Client: The target is a STAS domain-containing protein: MTDAPVRIAEADGQHAVLAFSGDLDAPALVVLEELLLDPRLREPRAWTLEMSGLDHIDLACAYALLRTVTRAPEPVALTIRGARPAVHRTLRQAGLDTVAAFTA

The starting minibinder is: MSRVEILKMMIRMFRTLIEVYEELIKKAEENGSDGERIEILRKFLKGYKEEYEEAQKELKEVEAELAQ

Predicted complex (target, then binder):
């Protein structure tokens, strides 16, 4: 089984966890955006993006995350966990630091 | 951030997303991908192009008002 670069690890009516691994490059953009449309993400108002397994993220993928959260009809409390320095830098370049809390 | 700065940021974001989707479609067509896959890519592209055009229109309106 090939691991997808992003998956919904947990989702209940209150909280969702998205787990990231490997490389979230340009070809992964459409995979990411289709996942972000998953109905399980509509109800939770708190999302954790678990990025400790993520080696790389393209700026376009980071922008897709930003647009998804800012387009949401109700505010989402976003936490980004475990982003390594290079990943953190790209997420900040995209503007995710304006909408997310970053944790170790 | 001012509204102008927000709109300029959104335009950069949409341009980047549009460019990536256009390249993905180009590669899918060159590789002979099926029409269903190409149509999914075109749907995302169309949405971002519409938002890009709306943001550009709003930016021009805001800049014209500030120039008065």

Consultant: Everything said here about structures and binding comes from computed predictions, not measurements.

Client: What about M13P+L17F+F44L? Binder M13 touches target Y63 and R67, L17 touches target L29, A60 and Y63, and F44 touches target V30, E33, E34 and L37.

Consultant: It ranks far worse than the start, with no reliable pose. Proline probably disrupts helix 1, though all the mutations alter packing residues.

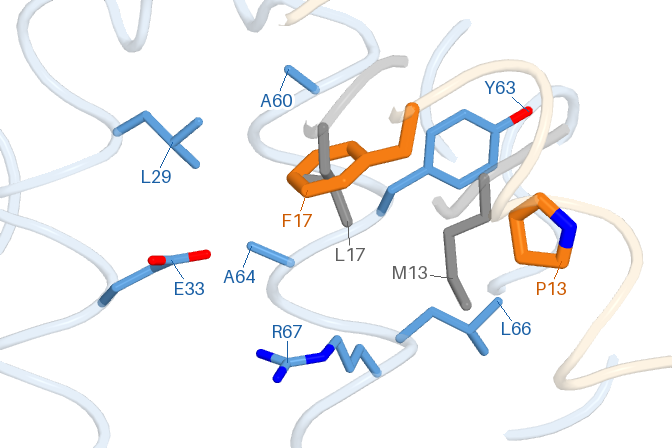
L17F and M13P near target L29, Y63 and R67, with old side chains gray, new ones orange and target residues blue. These views use one predicted model apiece and draw its polar contacts as dashes; some don't hold up in repeat predictions, and the text doesn't count them.

Client: And T16V+N31K+G47L? Only T16 has steady contacts, with target A60 and Y63.

Consultant: Far worse. V16 keeps those partners, L47 grazes target R67, and binder V20 loses target A26. The contacts don't readily explain so large a drop.

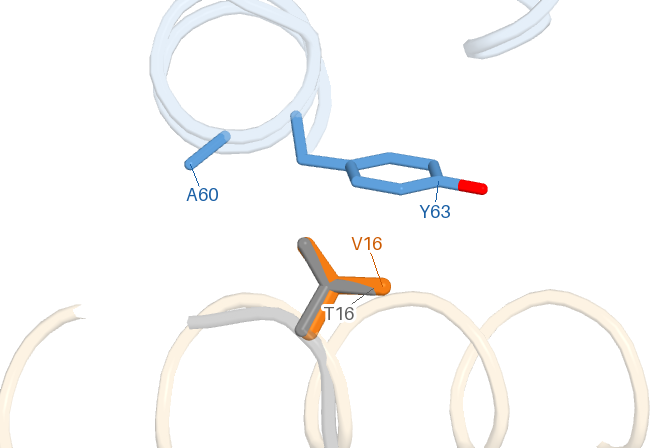
T16V beside target A60 and Y63.

Client: F14Y+I40T+K43R? F14 rests on target R67, I40 brushes target V30 and E34, and K43 has no steady partner.

Consultant: It ranks about level, so the start remains the running best. Y14 only grazes target R67 and R71, and T40 stays marginal, suggesting these positions tolerate some added polarity.

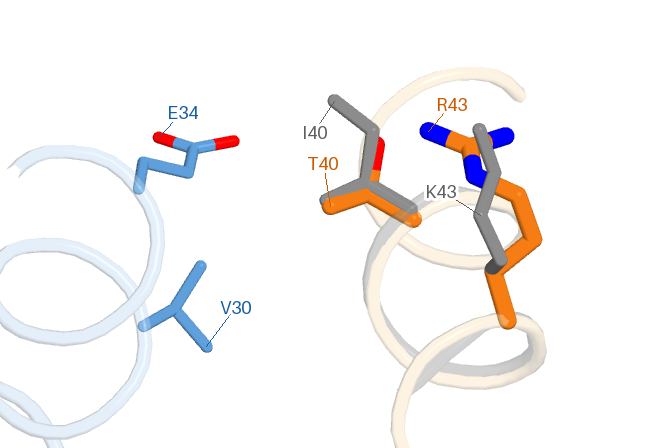
I40T and K43R with target V30 and E34.

Client: G47L+Y48H+A64K? Y48 packs against and hydrogen-bonds to target E33; binder G47 and A64 lack steady contacts.

Consultant: This ranks better and becomes the running best. H48 keeps the hydrogen bond and packs on target R67, which L47 grazes, while binder M9 and M13 gain target L66. Histidine may fit better between E33 and R67, and replacing glycine may steady helix 2, but neither is tested alone.

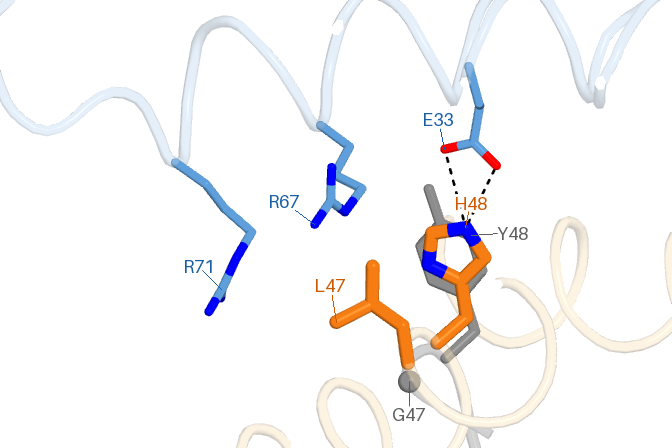
Y48H and G47L with target E33, R67 and R71.

Client: From there, V20L+L47Q+E51K? V20 touches target L29 and A60, L47 grazes target R67, and E51 forms salt bridges with target R67 and R71.

Consultant: The variant ranks far worse and has no dependable pose. Lysine would face like charges, and leucine may crowd position 20.

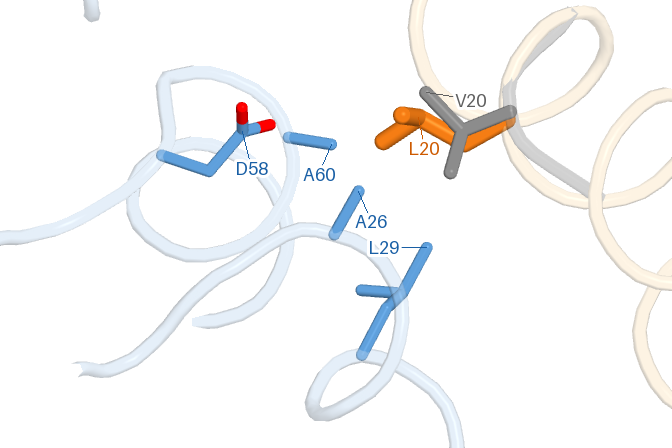
V20L overlaid on the earlier pose, near target A26, L29 and A60.

Client: M1Q+L17R+L24K? M1 touches target T98, L17 sits among target L29, A60, Y63 and A64, and L24 meets target P27.

Consultant: No convincing pose emerges, and it ranks far worse. Burying arginine in that largely nonpolar patch is a likely cost.

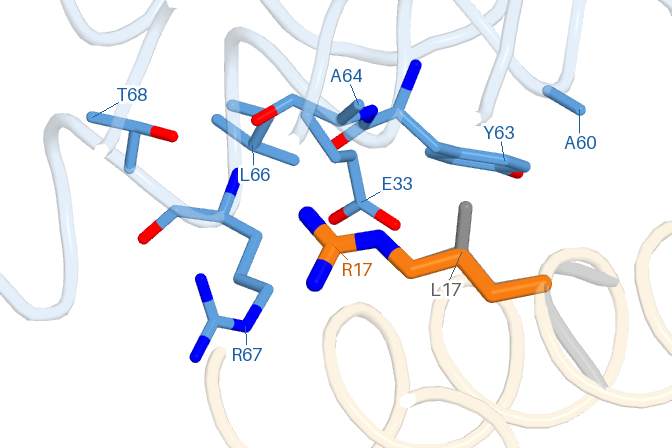
L17R overlaid on the earlier pose, near target A60, Y63 and A64.

Client: M13F+R37L+H48R? M13 lies against target Y63, L66 and R67, binder R37 skims target P27 and V30, and H48 links target E33 and R67.

Consultant: Far worse, with the placement uncertain. A rigid ring may not fit where flexible methionine does, and target R67 could repel R48.

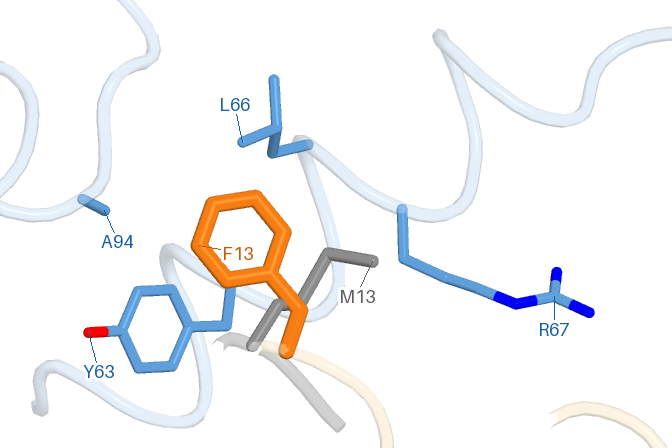
M13F near target Y63, L66 and R67.

Client: L17E+F44L+E51S? L17 occupies the target's L29/Y63 patch, F44 spans target V30 to L37, and E51 pairs with the target's arginines.

Consultant: This too ranks far worse, without a trustworthy pose. Burying a charge, shrinking F44 and removing salt bridges could each contribute.

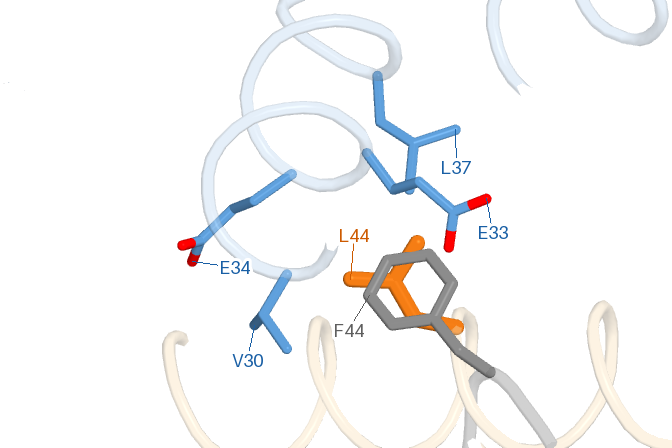
F44L near target V30, E33, E34 and L37.

Client: M13W+F44N+E51Q? The old residues meet the target around Y63, L37 and R71, respectively.

Consultant: The ranking is far worse and the pose unresolved. Tryptophan may be too bulky, asparagine offers little nonpolar surface, and glutamine lacks the charge.

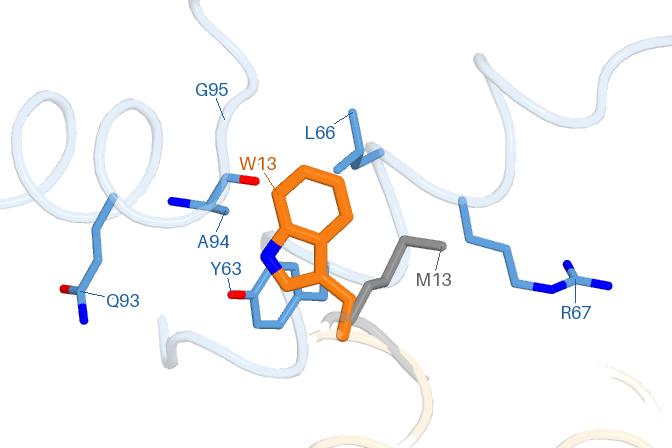
M13W overlaid on the earlier pose, near target Y63, L66 and R67.

Client: L17Y+F44H+H48D? L17 packs around target L29 and Y63, while F44 and H48 both contact target E33.

Consultant: It ranks far worse, and the binder shifts. Y17 hydrogen-bonds to the backbone of target A64, but H44 barely reaches E33 and D48 loses the hydrogen bond to it. Helix 2's reduced contact probably outweighs the new bond.

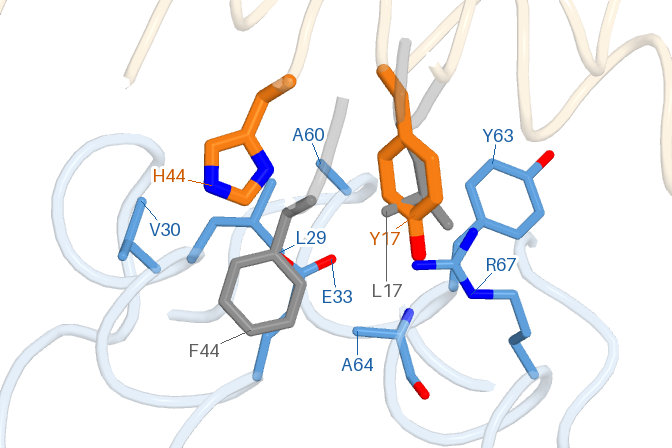
L17Y and F44H with target L29, E33, Y63 and A64.

Client: F14E+L17K+L24F? F14 rests on target R67, L17 on the target's L29/Y63 patch, and L24 on target P27.

Consultant: Far worse, in a displaced pose. E14 hydrogen-bonds to target Y63 and K17 forms a salt bridge with target E33, but binder M13 loses target L66 and R67. New polar bonds apparently don't replace the original packing.

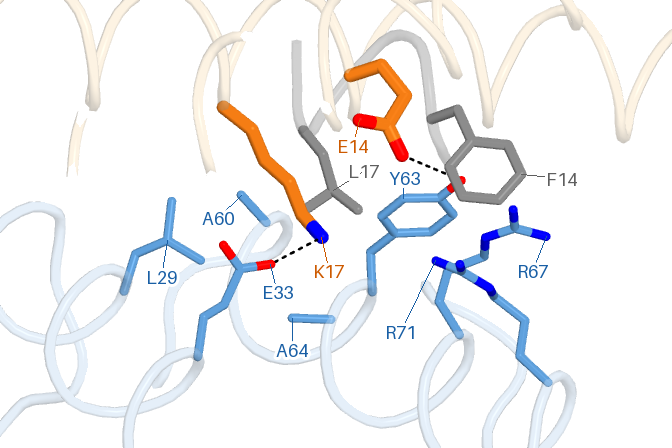
L17K and F14E with target E33, Y63 and R67.

Client: M13V+L17I+E51Y? M13 and L17 share target Y63, and E51 pairs with target R67 and R71.

Consultant: It ranks far worse, and no pose is credible. Valine and isoleucine branch near the backbone, which may spoil the fit, and tyrosine cannot form salt bridges.

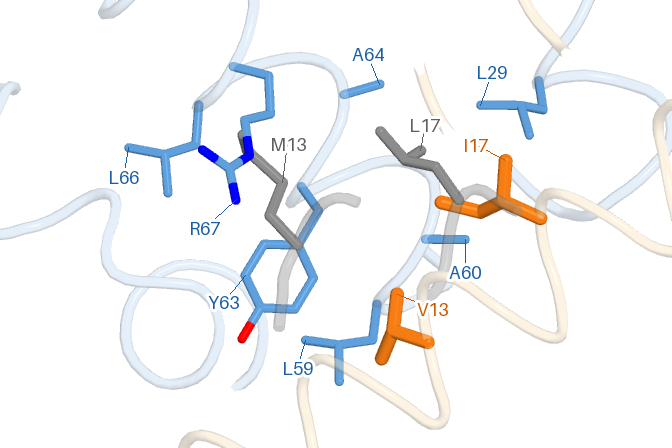
L17I and M13V near target L29, Y63 and L66.

Client: M10D+T16A+E51Q? M10 brushes target R71, T16 touches target A60 and Y63, and E51 holds its salt bridges to the target's arginines.

Consultant: The result ranks far worse. A16 loses A60, while D10 only grazes R71 and Q51 barely reaches either arginine. The lost salt bridges plausibly matter, alongside reduced packing.

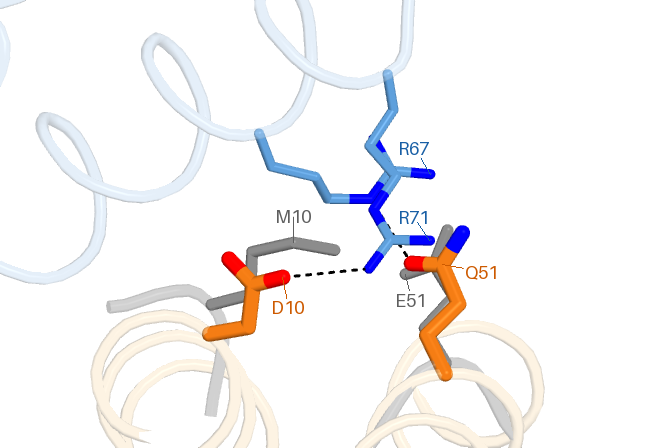
E51Q and M10D with target R67 and R71.

Client: L17I+L41F+E51D? L17 contacts target L29, A60, Y63 and A64, L41 target V30, and E51 the target's arginines.

Consultant: Far worse, although D51 keeps the salt bridges and F41 keeps V30. I17 retains only Y63, suggesting that shape matters here as well as hydrophobicity.

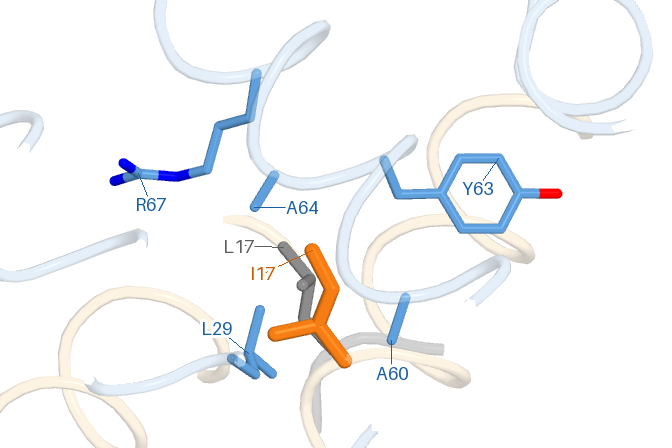
L17I with target L29, A60, Y63 and A64.

Client: M13F+Y21A+L41F? M13 packs around target Y63, and L41 on target V30. Y21 touches target L29 and V30 and hydrogen-bonds to target E33.

Consultant: It ranks far worse, lacking a reliable pose. Alanine gives up tyrosine's ring and hydroxyl, and the new phenylalanines may add crowding.

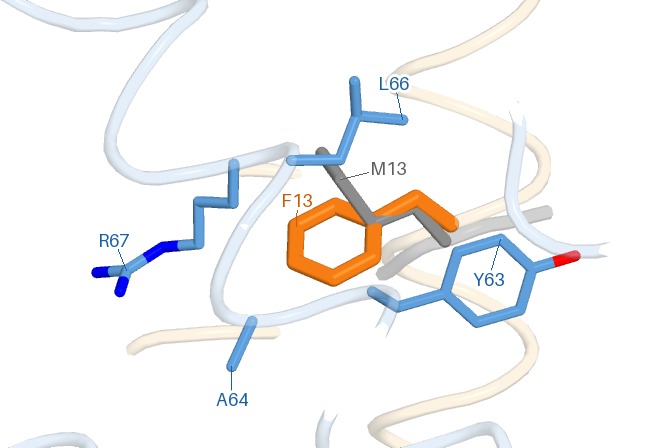
M13F near target Y63, A64, L66 and R67.

Client: M10F+V20A+A55T? M10 skims target R71, V20 packs on target L29 and A60, and A55 has no steady partner.

Consultant: This variant ranks better and takes over as the running best. F10 packs on target T70 and A20 makes only light contact. Binder L17 trades target A60 for R67, and binder L24 trades target P27 for L29. The added ring and smaller residue 20 may let helix 1 settle more favorably, though their effects can't be separated.

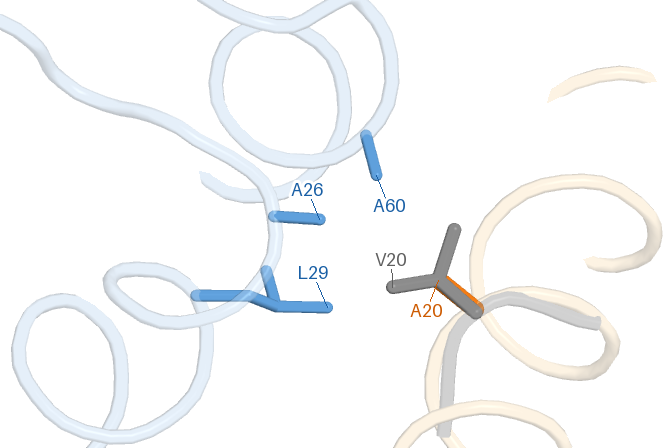
V20A beside target A26, L29 and A60.

Client: From that design, L17V+L41M+E54Q? L17 touches target L29, Y63, A64 and R67, L41 touches target V30, and E54 forms a salt bridge with target R71.

Consultant: That ranks far worse. M41 keeps V30, but V17 only skims the target and Q54 has no steady contact. Shorter reach and the lost charge pair are both plausible causes.

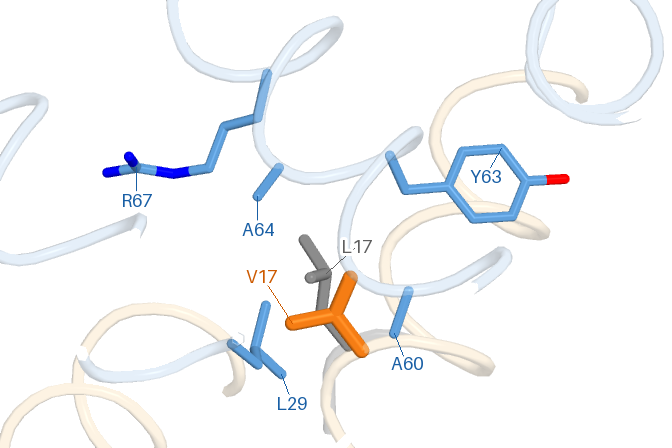
L17V with target L29, A60 and Y63.

Client: Which design is best overall?

Consultant: The one carrying G47L+Y48H+A64K and M10F+V20A+A55T. It ranks far better than the start, with a confidently predicted interface: MSRVEILKMFIRMFRTLIEAYEELIKKAEENGSDGERIEILRKFLKLHKEEYEETQKELKEVEKELAQ

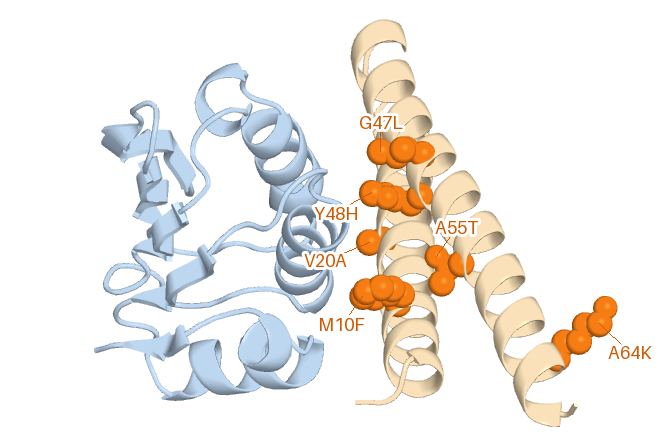
The final complex, target pale blue and binder pale orange, with side chains changed from the start as orange spheres.

Client: What does this target want from a binder?

Consultant: On binder helix 1, the predictions favor leucine at 17 against target L29, Y63, A64 and R67, flexible methionine at 13 against target Y63, L66 and R67, and threonine at 16 beside target A60. They also favor tyrosine at 21, hydrogen-bonded to target E33, and phenylalanine at 10 together with a small residue at 20.

On helix 2, they favor phenylalanine at 44 across target V30 to L37, leucine at 41, and histidine at 48 bonded to target E33. Glutamates at 51 and 54 complement the target's R67/R71 patch.

They disfavor charged, aromatic or beta-branched residues at 17, proline or bulky rings at 13, smaller residues at 44, and losing the charge at 51. Since every variant combines mutations, each single-position preference remains an inference.